Scientist: The site on our target, a DUF86 domain-containing protein from an Actinomycetota bacterium, mixes aromatic rings with amides and charged side chains. How does a binder cover the greasy parts without leaving polar groups short of partners?

The target sequence is: MIDKLAIERKLMDLNKNIKMLEELRRITFDDLKNSLKDQWAVFYGLQISIQIVIDTGNHILAALQENQVEEYADIIDKLGIKKIIPEEFAKRIRGMAGLRNLLVHEYGIINVEKIFYVLQNDIDDFQEFKNYIIKYLDLNI

The starting design, an 81-residue minibinder, is: MSLEEKDLITTLENIGFQVIMLKDMLAYIKKLKEEAEEEEGEEKEEIEKEIEEIWALMGIIVSDFVEYAELAKELIEKLKQ

Predicted starting complex, target first:
Amino acid sequence: MIDKLAIERKLMDLNKNIKMLEELRRITFDDLKNSLKDQWAVFYGLQISIQIVIDTGNHILAALQENQVEEYADIIDKLGIKKIIPEEFAKRIRGMAGLRNLLVHEYGIINVEKIFYVLQNDIDDFQEFKNYIIKYLDLNI
Amino acid sequence: MSLEEKDLITTLENIGFQVIMLKDMLAYIKKLKEEAEEEEGEEKEEIEKEIEEIWALMGIIVSDFVEYAELAKELIEKLKQ
Repeated sequence: MIDKLAIERKLMDLNKNIKMLEELRRITFDDLKNSLKDQWAVFYGLQISIQIVIDTGNHILAALQENQVEEYADIIDKLGIKKIIPEEFAKRIRGMAGLRNLLVHEYGIINVEKIFYVLQNDIDDFQEFKNYIIKYLDLNI
Repeated sequence: MSLEEKDLITTLENIGFQVIMLKDMLAYIKKLKEEAEEEEGEEKEEIEKEIEEIWALMGIIVSDFVEYAELAKELIEKLKQ
């Protein structure tokens, strides 16, 4: 059974991180490159936001008895297959799993240019994910 | 491996990432404090503001660490069943 309250708390945390990432989006590449503080805020903001996406998806799939997932990318794919999020959106965001693994396992050698690109181009996906999950909960819970 | 085993591994990986970042942040705060001692006025205030912002970020990370540690504990109990 889906615990709507638990998911809503996760989405509130996601919303806070989205706002932090949106504030950071205003910096230039040179500012990001020269500020460890800003790099840390972006690295962590991205990692925790991706983790919330994965944890939310995993919670919903577990409640639907879809427990046979091998990788984070499988969780995202299954959210699309089960129509919890649109399939084209799932395909677009499945790369989050790779980014999370990069942040967690290769933190000290992360390419700041790649992180800047993600900050400028991809963080709207978190807001979209939040909106699809809210819609799913309203229609099915 | 089971879903619970996979969740435990990823939770521990997240904790590891948090620990590494916190250690690096603390080392950098020490460096900034030394730099602030050599400055006055607005320049010193800017460094001190950066230190405060890093402390604030560390507080957020530590709060999340507590949540992940509790989750790891719960997952271990489930796996023992």

Colleague: Its first helix runs along the site, with the second alongside. All structures and binding effects here come from computational prediction, and none from a laboratory measurement. Mutations are always in the binder, and each design is built from and compared with the best so far, the incumbent.

Scientist: Do N14D and F17Y make the association less stable?

Colleague: No, predicted stability is about the same, so the start remains the incumbent. On the first helix, N14 hydrogen-bonds to target Q47, Q51 and R100. Aspartate gives up Q51 but forms a salt bridge with R100. Tyrosine keeps the contacts of F17 with target Q47, L103, V104 and Y107, and adds Y44. Gains and losses may balance.

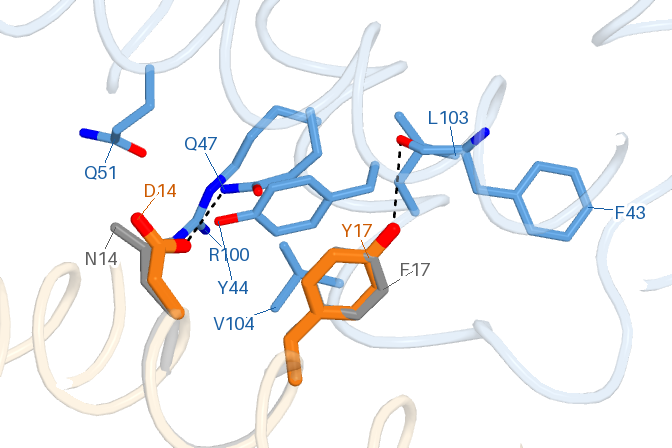
N14D and F17Y near target Y44, Q47, Q51 and R100, with old side chains gray, new ones orange and target residues blue. Only one of the repeated predictions is pictured each time, with dashes for its possible hydrogen bonds; the discussion ignores those that don't recur across predictions.

Scientist: How would you classify the effect of F17V with L57Y on affinity?

Colleague: Detrimental, by prediction. Valine reaches target F43 but loses Q47 and L103, perhaps because it covers less surface than a ring. On the second helix, position 57 trades target W40 for Y44, and binder E50 and E53 no longer rest against target K37. Either mutation could be responsible.

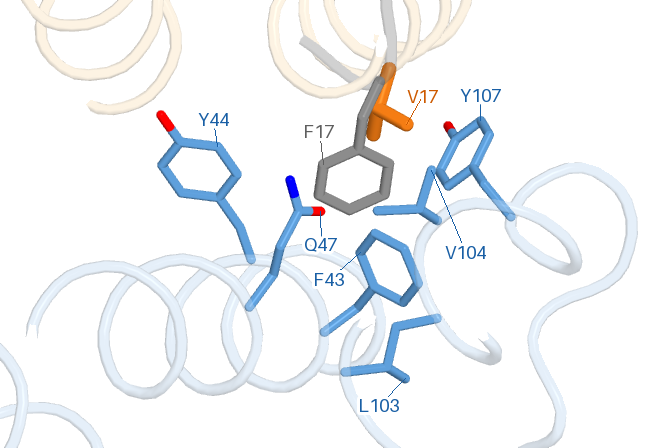
F17V among target F43, Q47, L103, V104 and Y107.

Scientist: Is the version with M21T and E53K a better binder than the incumbent?

Colleague: No, it is predicted to be far poorer. It cannot be placed reliably on the target, so its contacts are unknown. M21 normally lies against target W40, Y44 and Y107, while binder E53 forms a salt bridge with target K37. Shortening the first and reversing the charge of the second plausibly removes two supports at once.

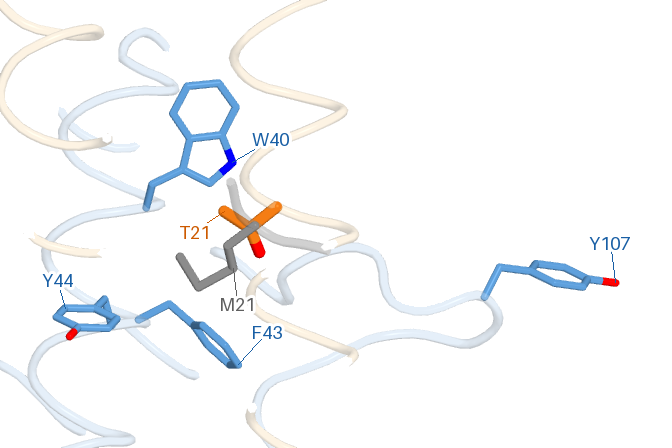
M21T with target W40, F43, Y44 and Y107.

Scientist: Do L3A and D7G destabilize the complex?

Colleague: No, modelled stability is much the same. Early in the first helix, L3 and D7 only graze the target around its N58. Alanine makes a backbone hydrogen bond with target N67, and glycine has no lasting partner. These side chains seem to contribute little in this design.

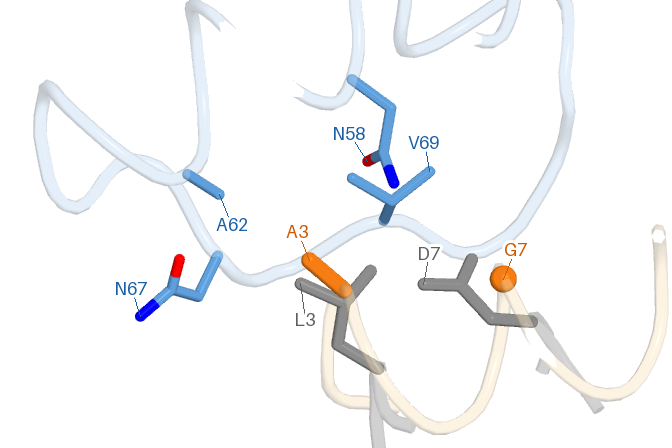
L3A and D7G near target N58, A62, N67 and V69.

Scientist: Is T10Y with D24Y enhancing, neutral or detrimental?

Colleague: Strongly detrimental to predicted affinity. Position 10 still touches target Y72 but loses its hydrogen bonds to Y72 and R100. Position 24 stays against target W40 and now bonds to the backbone of Y107. Between them, binder F17 loses target V104 and Y107, suggesting that the added bulk disturbs how the helix sits.

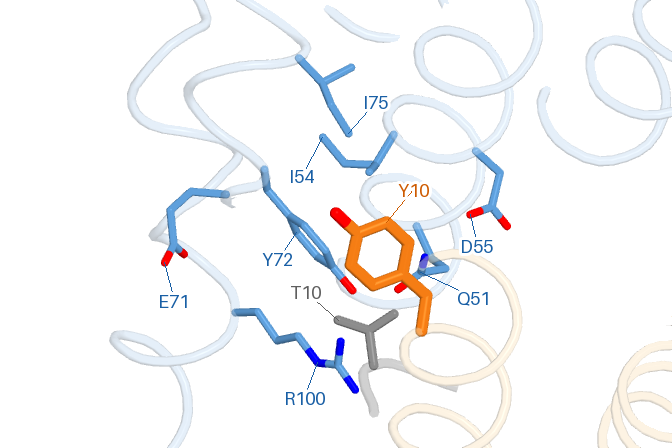
T10Y beside target Q51, Y72, I75 and R100.

Scientist: Does T10A with M25A give a better binder?

Colleague: No, a poorer one is predicted. A10 keeps its backbone bond to target R100 but has no hydroxyl to bond with target Y72. A25, farther along the first helix, still touches target W40, though alanine offers less surface than methionine. The pair doesn't separate these possible costs.

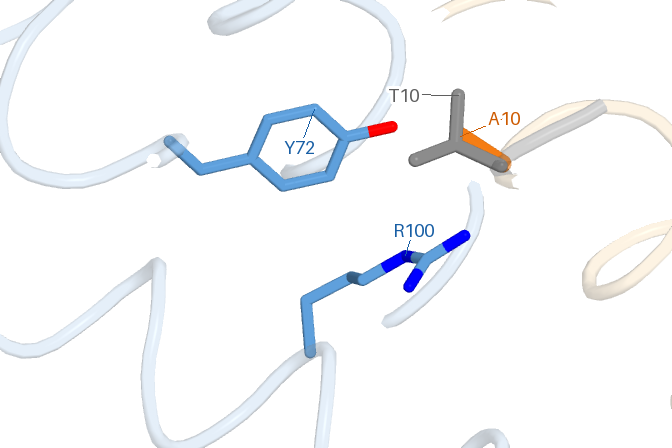
T10A with target Y72 and R100.

Scientist: Do M25H and E50F make the association less stable?

Colleague: Yes, much less stable in the prediction. Yet position 25 still meets target W40, and position 50, on the second helix, still meets target K37. Histidine is more polar than methionine, and phenylalanine removes a negative charge near a lysine, but the contacts don't explain so large a drop.

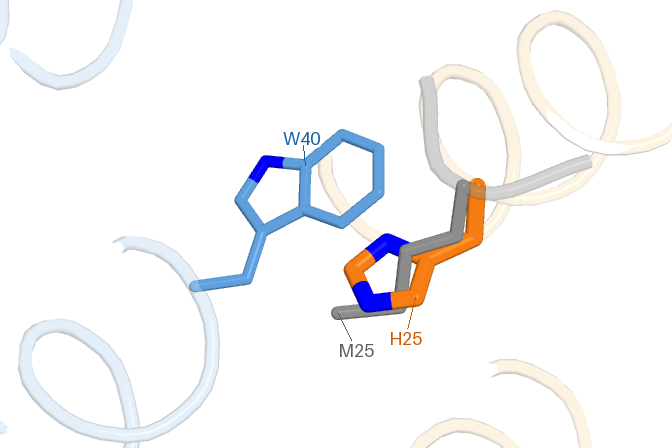
M25H beside target W40.

Scientist: How do you classify M25W with I61F?

Colleague: Strongly detrimental to computed affinity. Position 25 keeps target W40, and position 61, on the second helix, keeps target Y44. However, binder M21 loses target Y44, and binder N14 loses its bond to target Q51. Larger rings may crowd a patch that is already rich in aromatics.

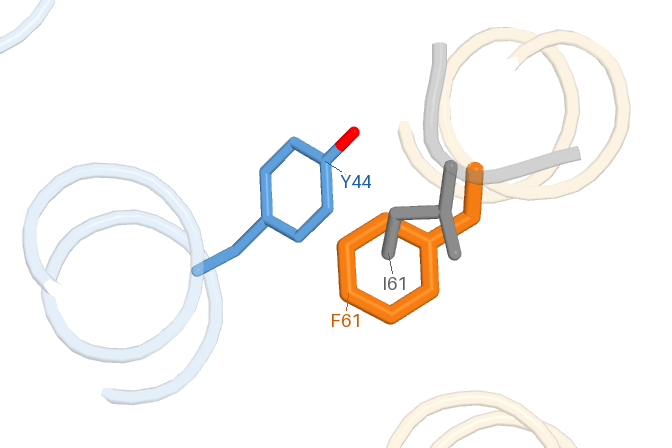
I61F beside target Y44.

Scientist: Is the N14T and L26F version a better binder?

Colleague: Yes, it is predicted to be better, and it becomes the incumbent with both mutations. Threonine keeps the hydrogen bonds to target Q47, Q51 and R100 from a more compact side chain. Position 26 has no persistent contact before or after. Binder M1 gains backbone bonds to target Q68 and V69, and binder L3 reaches target L61, although binder T10 loses its bond to target Y72. The helix may settle more favorably, through either mutation.

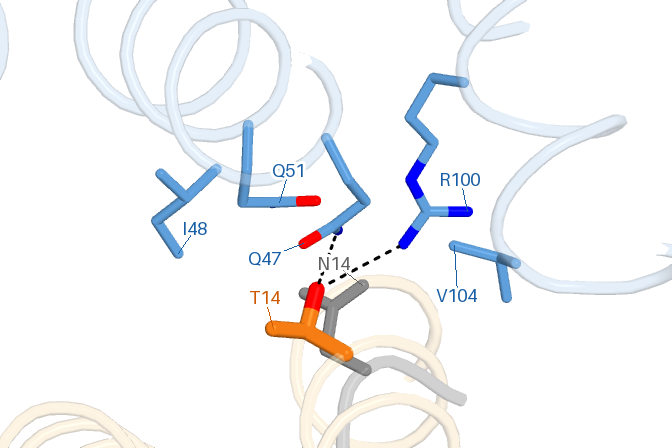
N14T among target Q47, I48, Q51 and R100.

Scientist: Do M1T and E67D destabilize this new complex?

Colleague: No, predicted stability is similar, and neither is kept. The binder's first residue bonds to target Q68 and V69 through its backbone, which threonine also provides. Shortening E67 on the second helix removes a close approach to the like-charged target D13, with no evident benefit.

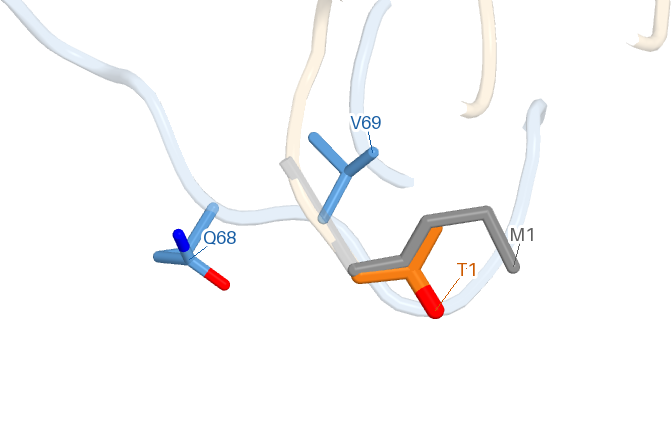
M1T with target Q68 and V69.

Scientist: Is K6W with T10W enhancing, neutral or detrimental?

Colleague: Neutral for predicted affinity. K6 lies along target V69, E71 and Y72 and bonds to the backbone of E70. Tryptophan there touches target V69 and E70, bonding to the V69 backbone. Binder W10 exchanges side-chain bonds to target Q51 and R100 for contacts with I54, E71 and I75. That added surface may offset the lost bonds, which include those of binder M1.

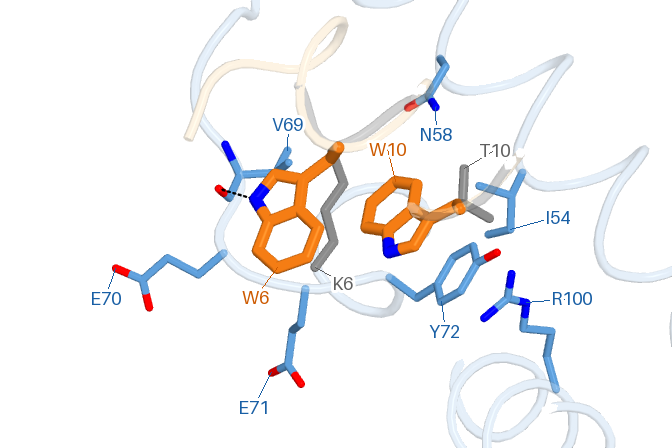
K6W and T10W near target I54, V69, E70, E71 and Y72.

Scientist: Would K6R with E13K bind better than the incumbent?

Colleague: No, it is expected to bind more poorly. E13 forms a salt bridge with target R100, bonds to Y72 and touches V104 and H105, whereas lysine holds none of these. The binder shifts, and its R6 meets target N58 and A62. A positive charge facing an arginine is a likely cause, though it isn't isolated.

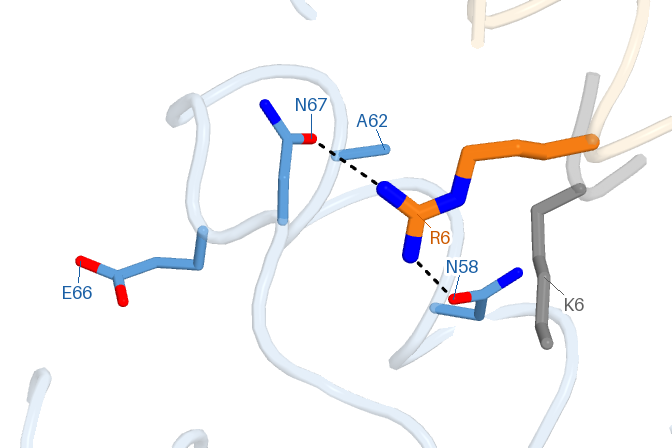
K6R near target N58, A62, E66 and N67, with the old binder laid onto the new pose.

Scientist: Do F17W and E50K make the association less stable?

Colleague: Yes, predicted stability falls. Tryptophan keeps every partner of F17, adds target F43 and bonds to the backbone of target L103. But position 50 loses target K37, as might be expected between lysines, and binder Y68 loses its bond to target D55. Richer contacts at one position don't guarantee a better whole.

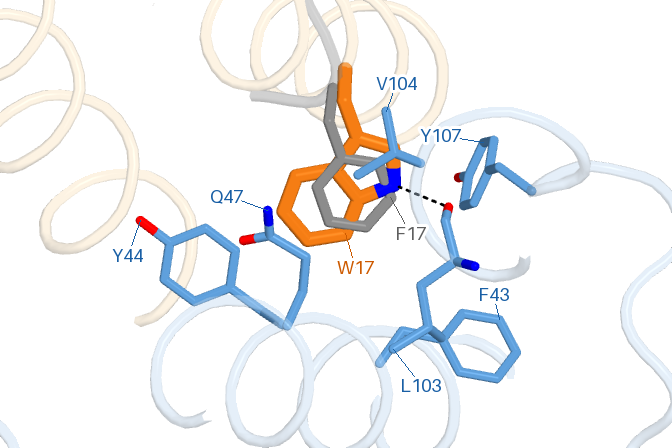
F17W among target F43, Y44, L103, V104 and Y107.

Scientist: How would you classify F17K with E50W?

Colleague: Strongly detrimental to modelled affinity. Of the ring's partners, lysine keeps only target Q47, and it brings positive charge close to target R100. Position 50 loses target K37, and binder M1 loses its backbone bonds. Putting a charge into a largely hydrophobic patch probably contributes.

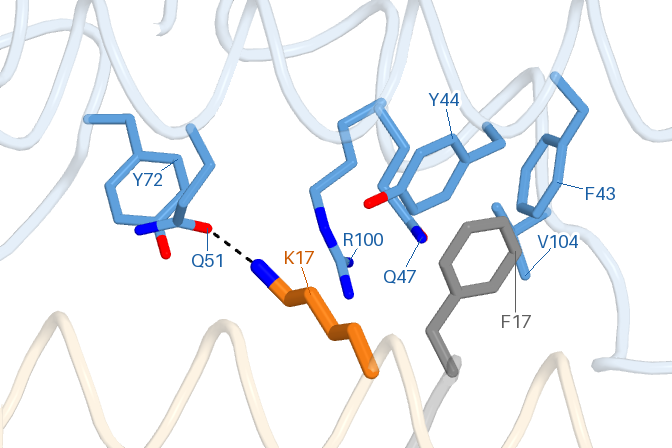
F17K near target Y44, Q47, R100 and V104.

Scientist: Is the K6V and Q18F version a better binder?

Colleague: No, the prediction puts them on par. Valine keeps target V69 and Y72 without the bond to E70. On the first helix, F18 still lies against target Y44 but lacks glutamine's hydrogen bond to it. Nonpolar contact may be enough at these positions.

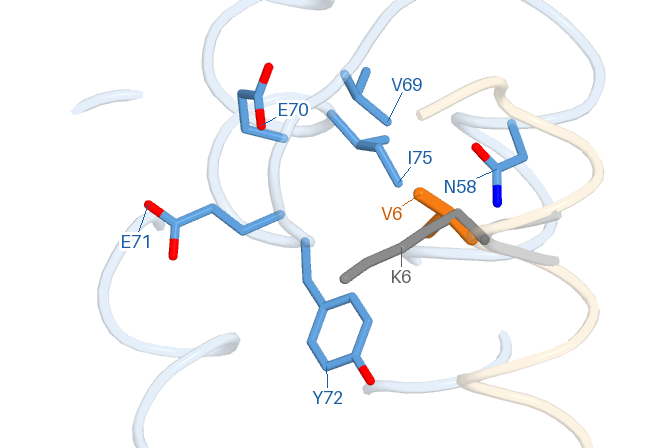
K6V beside target V69, E70, E71 and Y72.

Scientist: Do M1Q and T14W destabilize the association?

Colleague: Yes, predicted stability drops sharply. Tryptophan touches target Y44, Q47 and I48 but gives up threonine's bonds to Q47, Q51 and R100. Binder Q1 disengages, and binder L3 loses target L61, E66 and N67. A large ring in that polar cluster may lever the start of the helix away.

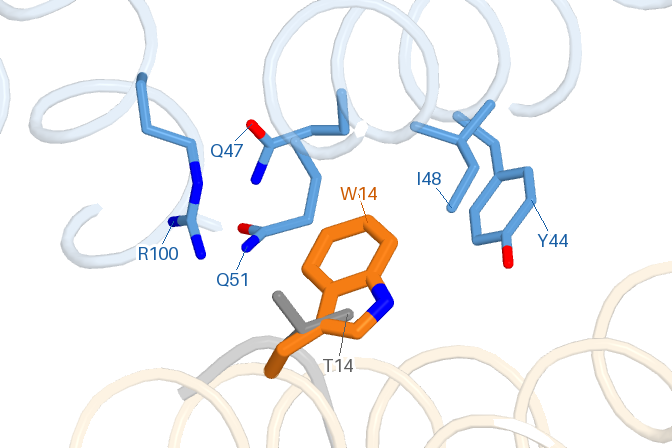
T14W among target Y44, Q47, I48, Q51 and R100.

Scientist: Is T10G with L71Q enhancing, neutral or detrimental?

Colleague: Enhancing, by prediction, and both mutations join the incumbent. Glycine gives up threonine's side-chain bonds to target Q51 and R100, but its backbone bonds to both Y72 and R100. Binder L3 gains target N58 while losing N67. On the second helix, Q71 just brushes target K10 and D55, where leucine has no regular partner. Glycine may allow a closer approach, or glutamine may better suit those charged neighbors.

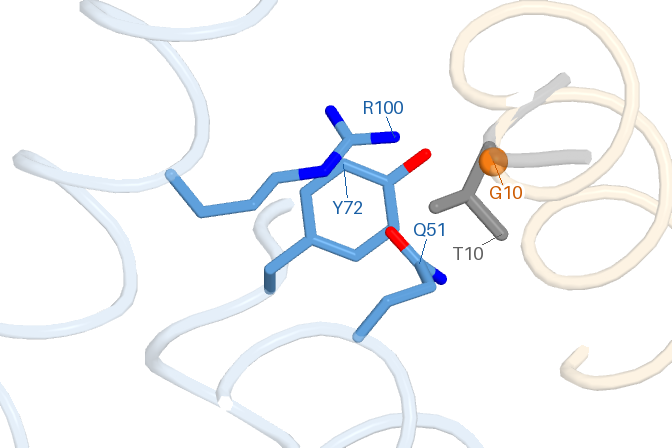
T10G with target Q51, Y72 and R100.

Scientist: Does M1Y with E50R give a better binder than that?

Colleague: No, it is predicted to be poorer. Tyrosine retains the backbone bond to target V69 but loses the one to Q68. Arginine loses contact with target K37, as lysine does at the same position, which is consistent with charge repulsion.

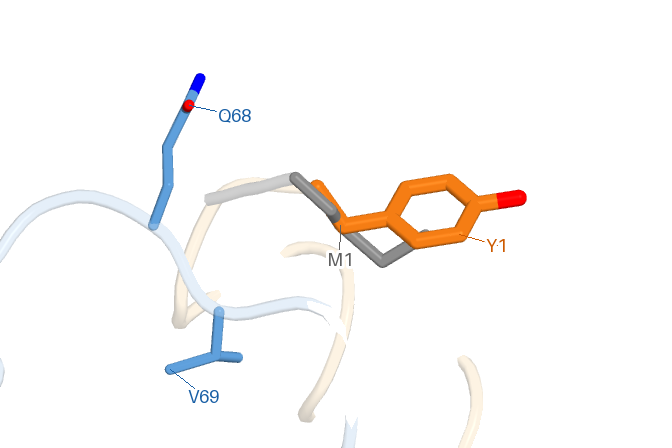
M1Y with target Q68 and V69.

Scientist: Do M25A and E50L make the association less stable?

Colleague: No, computed stability is about the same, and the incumbent stands. Alanine still touches target W40, and leucine still touches target K37, so position 50 apparently needn't be acidic. This also hints that T10A causes the loss in the earlier M25A design, although the backgrounds differ.

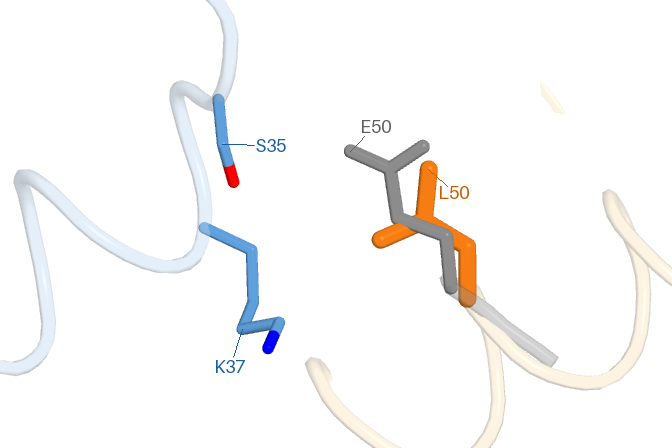
E50L near target S35 and K37.

Scientist: Which design is best overall?

Colleague: The one carrying T10G, N14T, L26F and L71Q. It is predicted to bind better than the start, and its interface is modelled with confidence.

Its sequence is: MSLEEKDLIGTLETIGFQVIMLKDMFAYIKKLKEEAEEEEGEEKEEIEKEIEEIWALMGIIVSDFVEYAEQAKELIEKLKQ

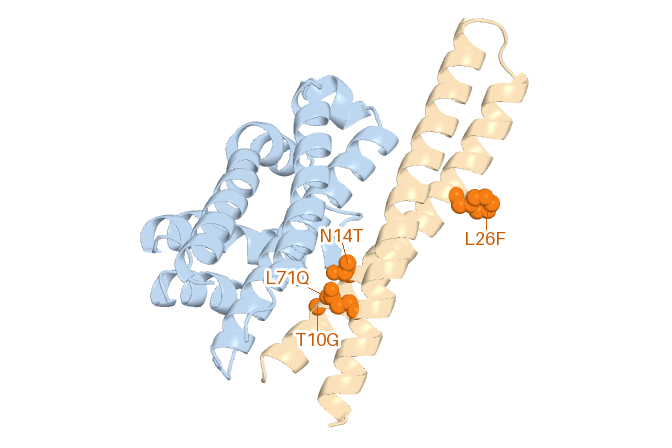
The whole final complex, with the target pale blue, the binder pale orange and the side chains that differ from the start as orange spheres.

Scientist: What does this target want from a binder?

Colleague: The mutations come in pairs, so preferences at single positions are inferences. On the first helix, the predictions favor an acid at 13 facing target R100, and a compact hydrogen-bonding residue at 14 for target Q47 and Q51. They favor phenylalanine or tyrosine at 17 against target L103, V104 and Y107, and methionine at 21 among target W40, Y44 and Y107. Glycine at 10 belongs to the best design, but size alone is no guide there, since tryptophan is tolerated too.

On the second helix, they favor keeping aliphatic L57 and I61 against target W40 and Y44, and binder E53 paired with target K37, with glutamate or leucine at 50. Binder positions 6 and 18 seem more forgiving. The predictions argue against positive charge at 13, 17, 50 or 53, against shrinking 17 or 21, and against new rings at 14, 24, 25, 50, 57 or 61.